On its target, actinohivin, this 83-residue minibinder covers a patch of short strands and the loops around them. A binder helix lies over an exposed tyrosine and its hydrophobic neighbours, while a binder strand runs alongside the target's backbone. All structures here are computed, and each outcome reflects a prediction about the interface rather than a measured affinity.

The target sequence: MAAGAVIALTALMATPVTASASAQGKTLVQMATYRCLDSNGSGQVYTLPCNGGPYQRWATTGDGGLRNEATGRCLDSNGAGQVYTLPCNNGSYQKWTAVAHTLRNAATRNCLDARTAGGVYAPSCNGGNYQQWSPFG

The starting binder: MIKMKVKVRVKKENTKEFAKAYFKLVEKYGLEDFLSDLIVVNVNGGLEQEIIFEFDDEKDKEAEKNFKKYAKELKKIAKKLNQ

At the outset, the binder's first helix rests K16, A19, K20 and F23 against target Y34, and its Y22 hydrogen-bonds to target S134. Its second strand makes backbone hydrogen bonds from L38, V40 and N42, and D37 forms a salt bridge with target K26. Each round mutates the best design so far, called the parent.

How is L to V at position 38 expected to compare with the parent? Binding is likely much impaired. Binder L38, on the second strand, pairs its backbone with target T27 and packs against that residue. With valine, the binder cannot be placed reliably. Valine suits strands, but it is shorter than leucine and may not reach far enough here.

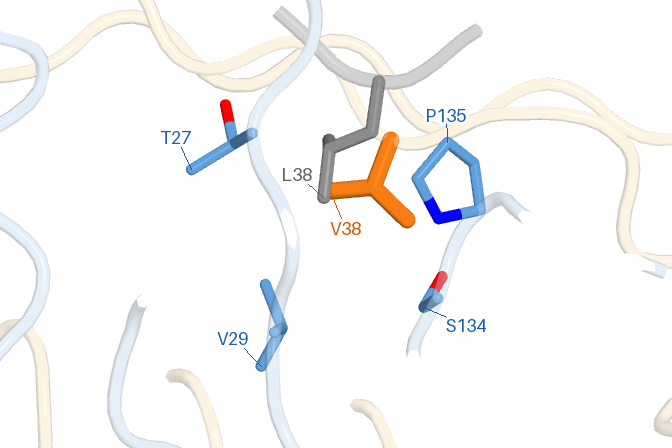
L to V at binder position 38 near target T27, V29 and P135, with the old side chain gray, the new one orange and target residues blue. Only one of the repeated predictions is pictured each time, with dashes for its possible hydrogen bonds; the text counts only contacts that most of the models share.

Do A to R at position 19 and L to M at position 35 sacrifice binding strength? Yes, predicted strength drops. In the parent, A19 sits against target Y34 and the loop residue L35 against target P135, whereas the variant has no dependable placement. Arginine could crowd a space that suits alanine, though methionine may share the blame.

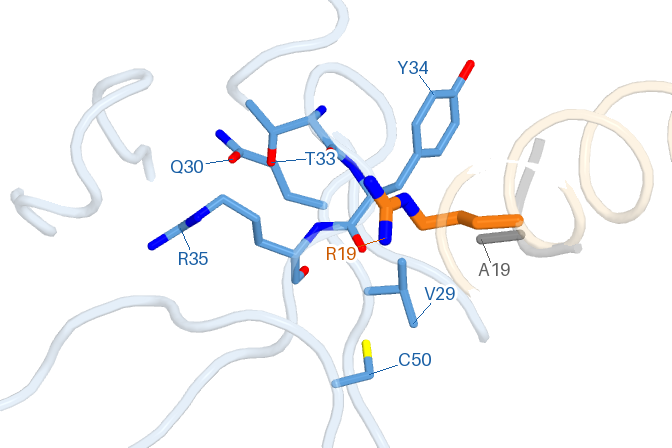
A to R at position 19, overlaid on the parent's pose near target T33, Y34 and R35.

What follows for target engagement from F to N at position 23 with L to V at position 38? Probably weaker engagement, with no trustworthy model of the complex. Binder F23 lies against target V29, M31, Y34 and S134, a largely hydrophobic patch that seems a poor home for asparagine. But the valine is already harmful alone, so asparagine's part is unclear.

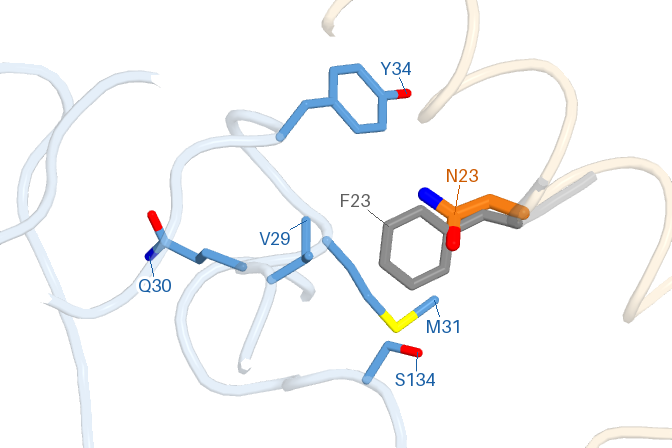
F to N at position 23, overlaid on the parent's pose near target V29, M31 and Y34.

What does K to E at position 7 do to binding? Nothing notable: predicted binding holds steady, and the parent stays. The binder shifts somewhat, but neither side chain at this first-strand position keeps hold of the target, which may be why reversing the charge matters little.

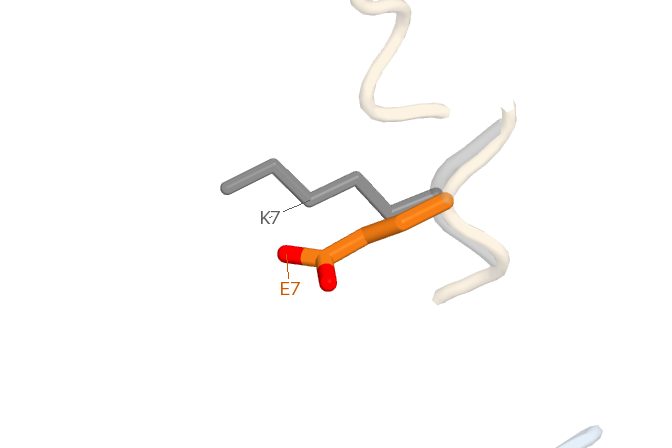
K to E at position 7, with the old binder overlaid on the new pose and no target residue close enough to show.

Where do M to L at position 4, K to E at position 7 and V to R at position 41 leave the design? Binding is likely improved, and this becomes the parent. Positions 4 and 7 have no lasting target contact. On the second strand, V41 only grazes target Q24, G52 and R57, while the longer arginine hydrogen-bonds to Q24. The binder also shifts, and D37 stops packing against target K26. The new bond is a plausible source of the gain, but arginine is never tested alone.

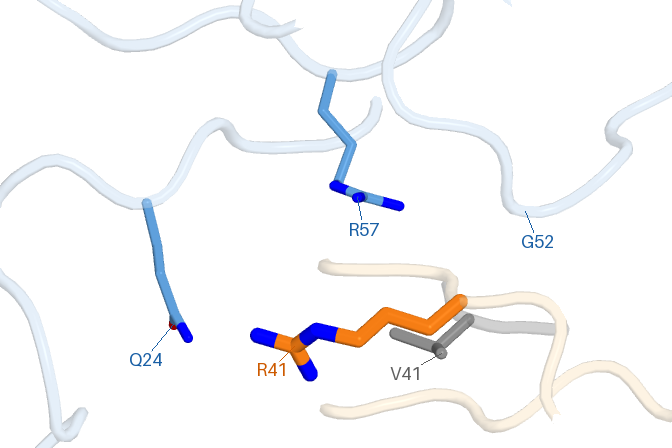
V to R at position 41, beside target Q24, G52 and R57.

Does E to S at position 32 cost binding strength? No, predicted strength improves, and the serine is carried forward. This loop residue only brushes target H101 and G137, before and after. The binder settles a little differently, but the local contacts do not explain the gain.

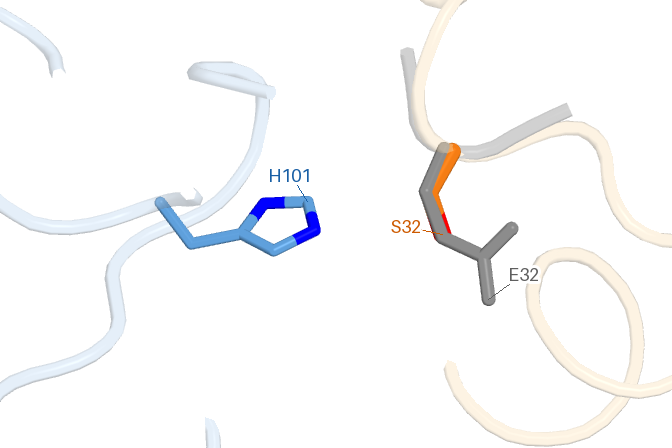
E to S at position 32, near target H101.

How should Y to P at position 22 and N to F at position 42 affect engagement? It is probably far weaker, and no convincing complex emerges. Proline removes the tyrosine that hydrogen-bonds to target S134 and tends to disrupt helices. Phenylalanine adds bulk where N42 pairs its backbone with target G52. Either could be responsible.

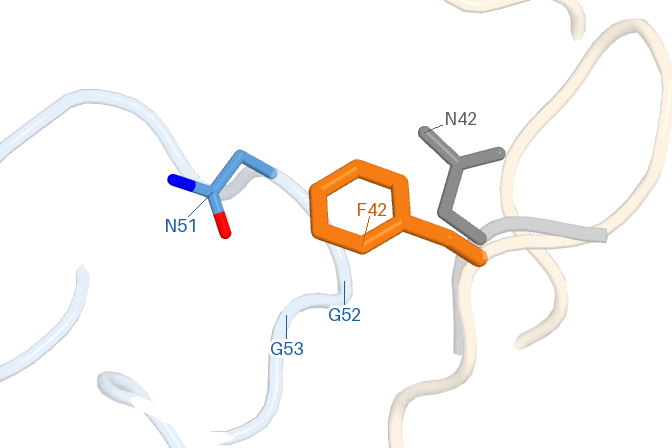
N to F at position 42, overlaid on the parent's pose near target N51, G52 and G53.

What do L to F at position 38 and R to Y at position 41 do to binding? They are predicted to weaken it. Binder L38 by now packs against target T27, V29 and P135, and phenylalanine keeps these contacts and the backbone bond. R41, which in this parent lies near the like-charged target R57, gives way to a tyrosine that hardly meets the target. The binder shifts, and the loss cannot be assigned to either mutation.

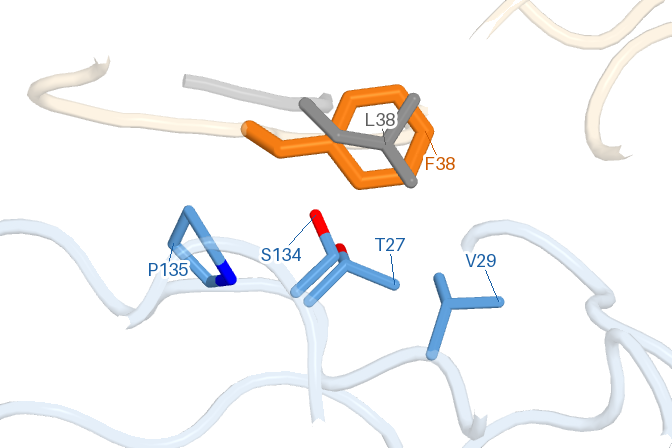
L to F at position 38, beside target T27, V29 and P135.

How are F to S at position 23 and S to T at position 32 expected to fare against the parent? Binding is likely much impaired. The binder adopts a different pose, in which T32 skims target N129. The packing of F23 against target V29, Q30, M31, Y34 and S134 is replaced by a serine hydrogen bond to the backbone of target A32. Losing that hydrophobic cover seems the likelier cause, though the mutations are not separated.

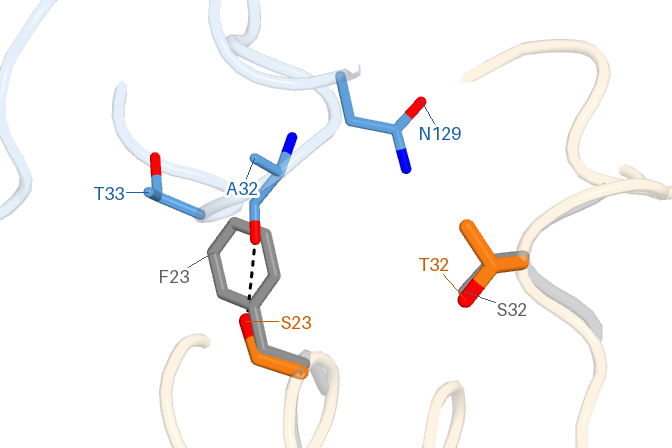
F to S at position 23 and S to T at position 32, with the old binder overlaid on the new pose near target A32, T33 and N129.

Do K to E at position 20, D to N at position 37 and N to M at position 42 sacrifice strength? Yes, predicted strength falls steeply, and the binder's placement becomes uncertain. In the parent, K20 lies against target Y34, D37 supplies the negative charge opposite target K26, and N42 meets target G52. With all of these disturbed together, no single cause stands out.

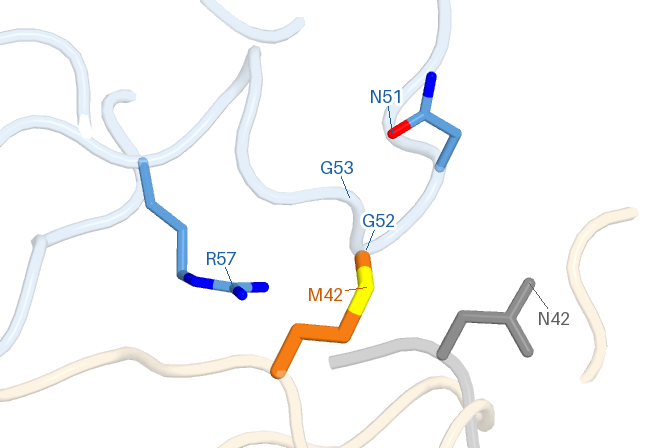
N to M at position 42, overlaid on the parent's pose near target N51, G52 and R57.

What does L to V at position 38 mean for engagement in the current parent? Probably weaker engagement. Valine keeps the backbone bond to target T27 and still touches P135, but no longer packs against T27 or V29. Binder Y22 also loses its hydrogen bond to target S134. This suggests that backbone pairing needs the support of a side chain with leucine's reach.

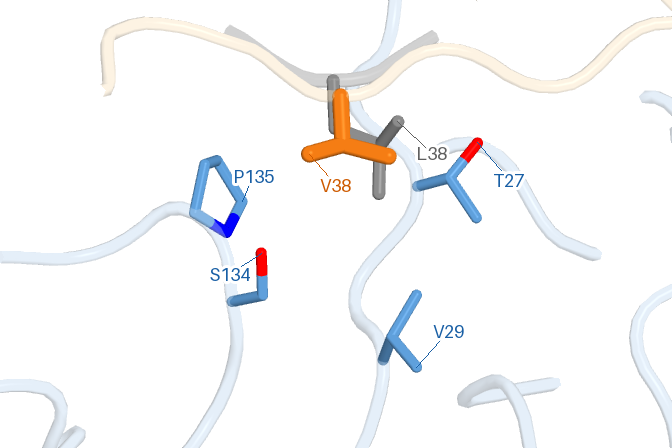
L to V at position 38, beside target T27, V29 and P135.

What do K to F at position 20 and R to W at position 41 do to binding? They weaken it sharply in the prediction, leaving no reliable arrangement. Large rings replace flexible, charged side chains beside target Y34 and R57. They may be harder to accommodate, but their separate effects are unknown.

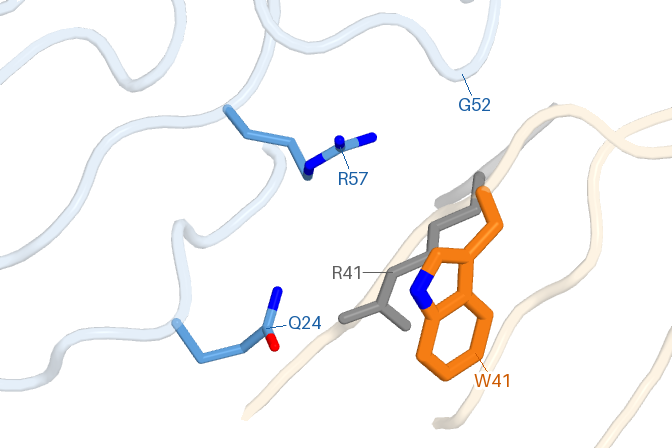
R to W at position 41, overlaid on the parent's pose near target Q24, G52 and R57.

How is N to E at position 42 expected to compare with the parent? Binding is likely much impaired, and the binder finds no settled position. N42 packs against target G52 and bonds to it through the backbone, which glutamate could in principle also do. Phenylalanine and methionine here also belong to poorly rated variants, so the site may need a compact side chain.

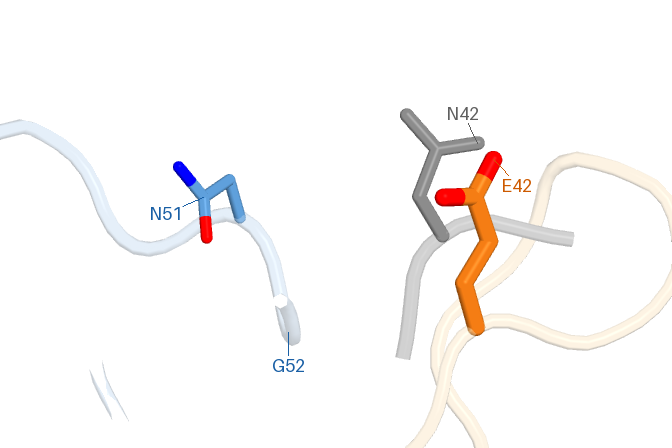
N to E at position 42, beside target N51 and G52.

Do T to F at position 15 and F to L at position 23 give up binding strength? No, predicted strength improves, and both enter the parent. Position 15, on the first helix, packs against target C50 with either residue, but phenylalanine offers more nonpolar surface. L23 touches less of the target than F23 did, yet stays on M31 and Y34. Unlike asparagine or serine, it keeps the position hydrophobic. Either mutation, or both, could supply the gain.

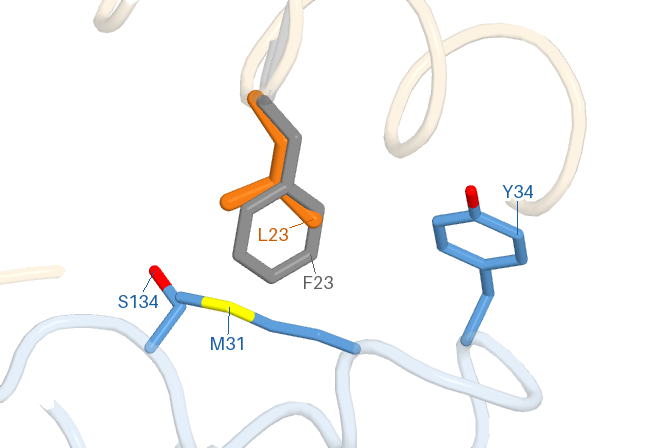
F to L at position 23, with the old binder overlaid on the new pose near target M31, Y34 and S134.

What is the consequence of L to K at position 38 for engagement? Probably far weaker engagement, with no credible docking. Leucine here packs against target T27 and P135. Lysine has the length, but would presumably bring a charge into a sheltered spot that suits a nonpolar group.

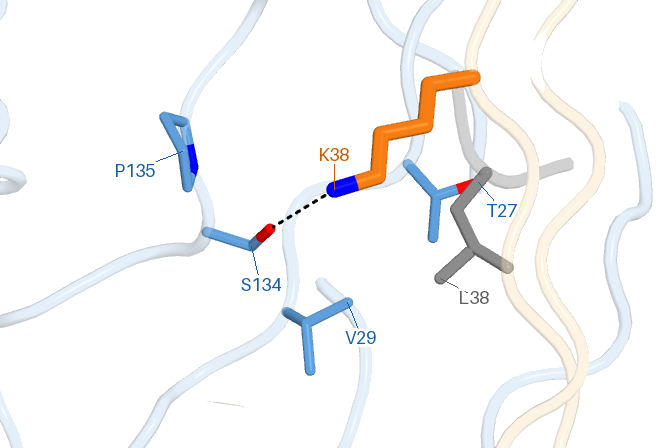
L to K at position 38, beside target T27, V29 and P135.

What do K to R at position 3 and L to Y at position 47 do to binding? They are predicted to weaken it greatly. On the first strand, the faint contact of K3 with target A11 disappears. On the third, L47 packs against target N51, whereas tyrosine lies against Y34 in a shifted pose. Binder L38 and V40 lose their packing on target T27 and G52, and R41 its bond to Q24. The larger ring may unseat the second strand, although it is not tested alone.

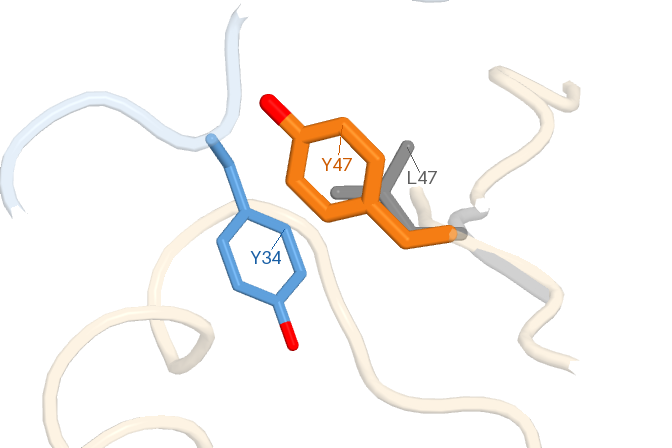
L to Y at position 47, with the old binder overlaid on the new pose near target Y34.

Where is K to E at position 75 expected to stand relative to the parent? Binding is likely comparable, and the mutation is not kept. This second-helix position makes no persistent target contact with either charge, consistent with the lack of effect.

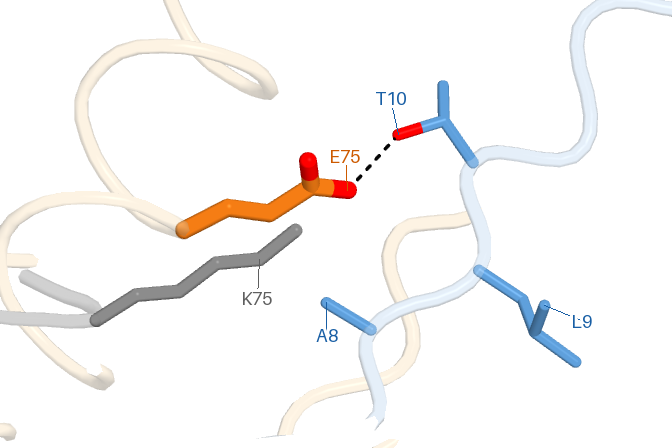
K to E at position 75, with target A8, L9 and T10.

Do L to I at position 35 and D to L at position 37 sacrifice binding strength? Yes, predicted strength falls a long way. Isoleucine scarcely reaches target P135, where L35 packs, and leucine at 37 cannot form the salt bridge with target K26. Binder Y22 and S36 lose hydrogen bonds to target S134 and K26, and V40 no longer packs against G52. Both the lost charge and the altered shape may contribute.

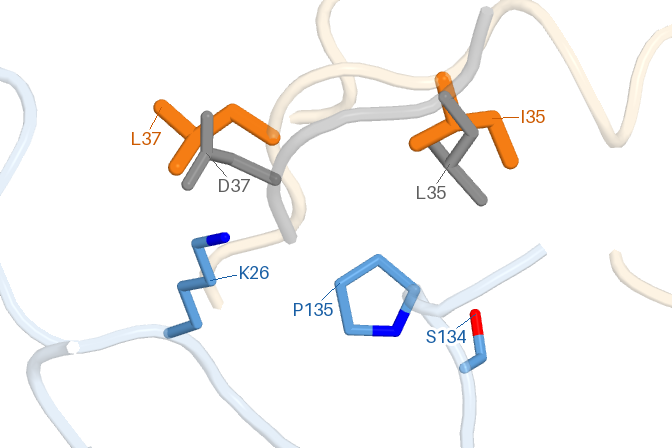
D to L at position 37 and L to I at position 35, beside target K26, S134 and P135.

The best design overall comes from round 14. It carries L4, E7, F15, L23, S32 and R41, and is predicted to bind far better than the start, with a confidently modelled interface.

Its sequence: MIKLKVEVRVKKENFKEFAKAYLKLVEKYGLSDFLSDLIVRNVNGGLEQEIIFEFDDEKDKEAEKNFKKYAKELKKIAKKLNQ

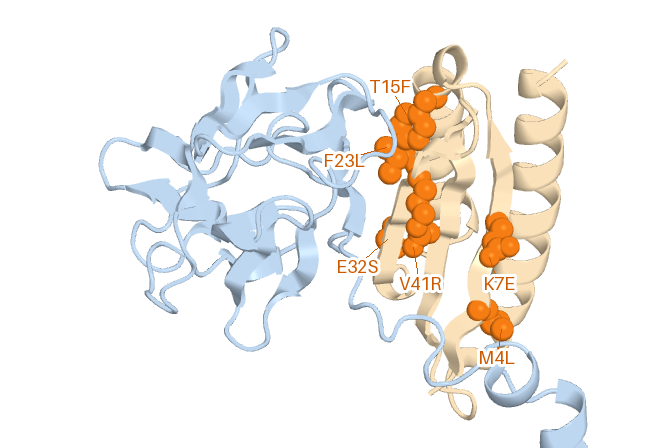
The final complex, with the target pale blue, the binder pale orange and side chains that differ from the start as orange spheres.

The predictions favor a binder whose strand hydrogen-bonds along target T27, R57 and G52 through positions 38, 40 and 42. Single mutations give the firmest guidance: leucine at 38 over valine or lysine, asparagine at 42 over glutamate, and serine at 32 over glutamate. Reversing the charge at 7 or 75, outside the steady contacts, makes little difference.

The remaining preferences rest on combined mutations. On the helix, they point to hydrophobic residues at 15 and 23 against target C50, M31 and Y34, a small residue at 19 and lysine at 20 beside Y34, and tyrosine at 22 for target S134. Elsewhere, they favor leucines at 35 and 47 against target P135 and N51, aspartate at 37 opposite K26, and arginine at 41 within reach of Q24. They argue against a small polar residue at 23, proline at 22, and aromatic rings at 20, 41, 42 or 47.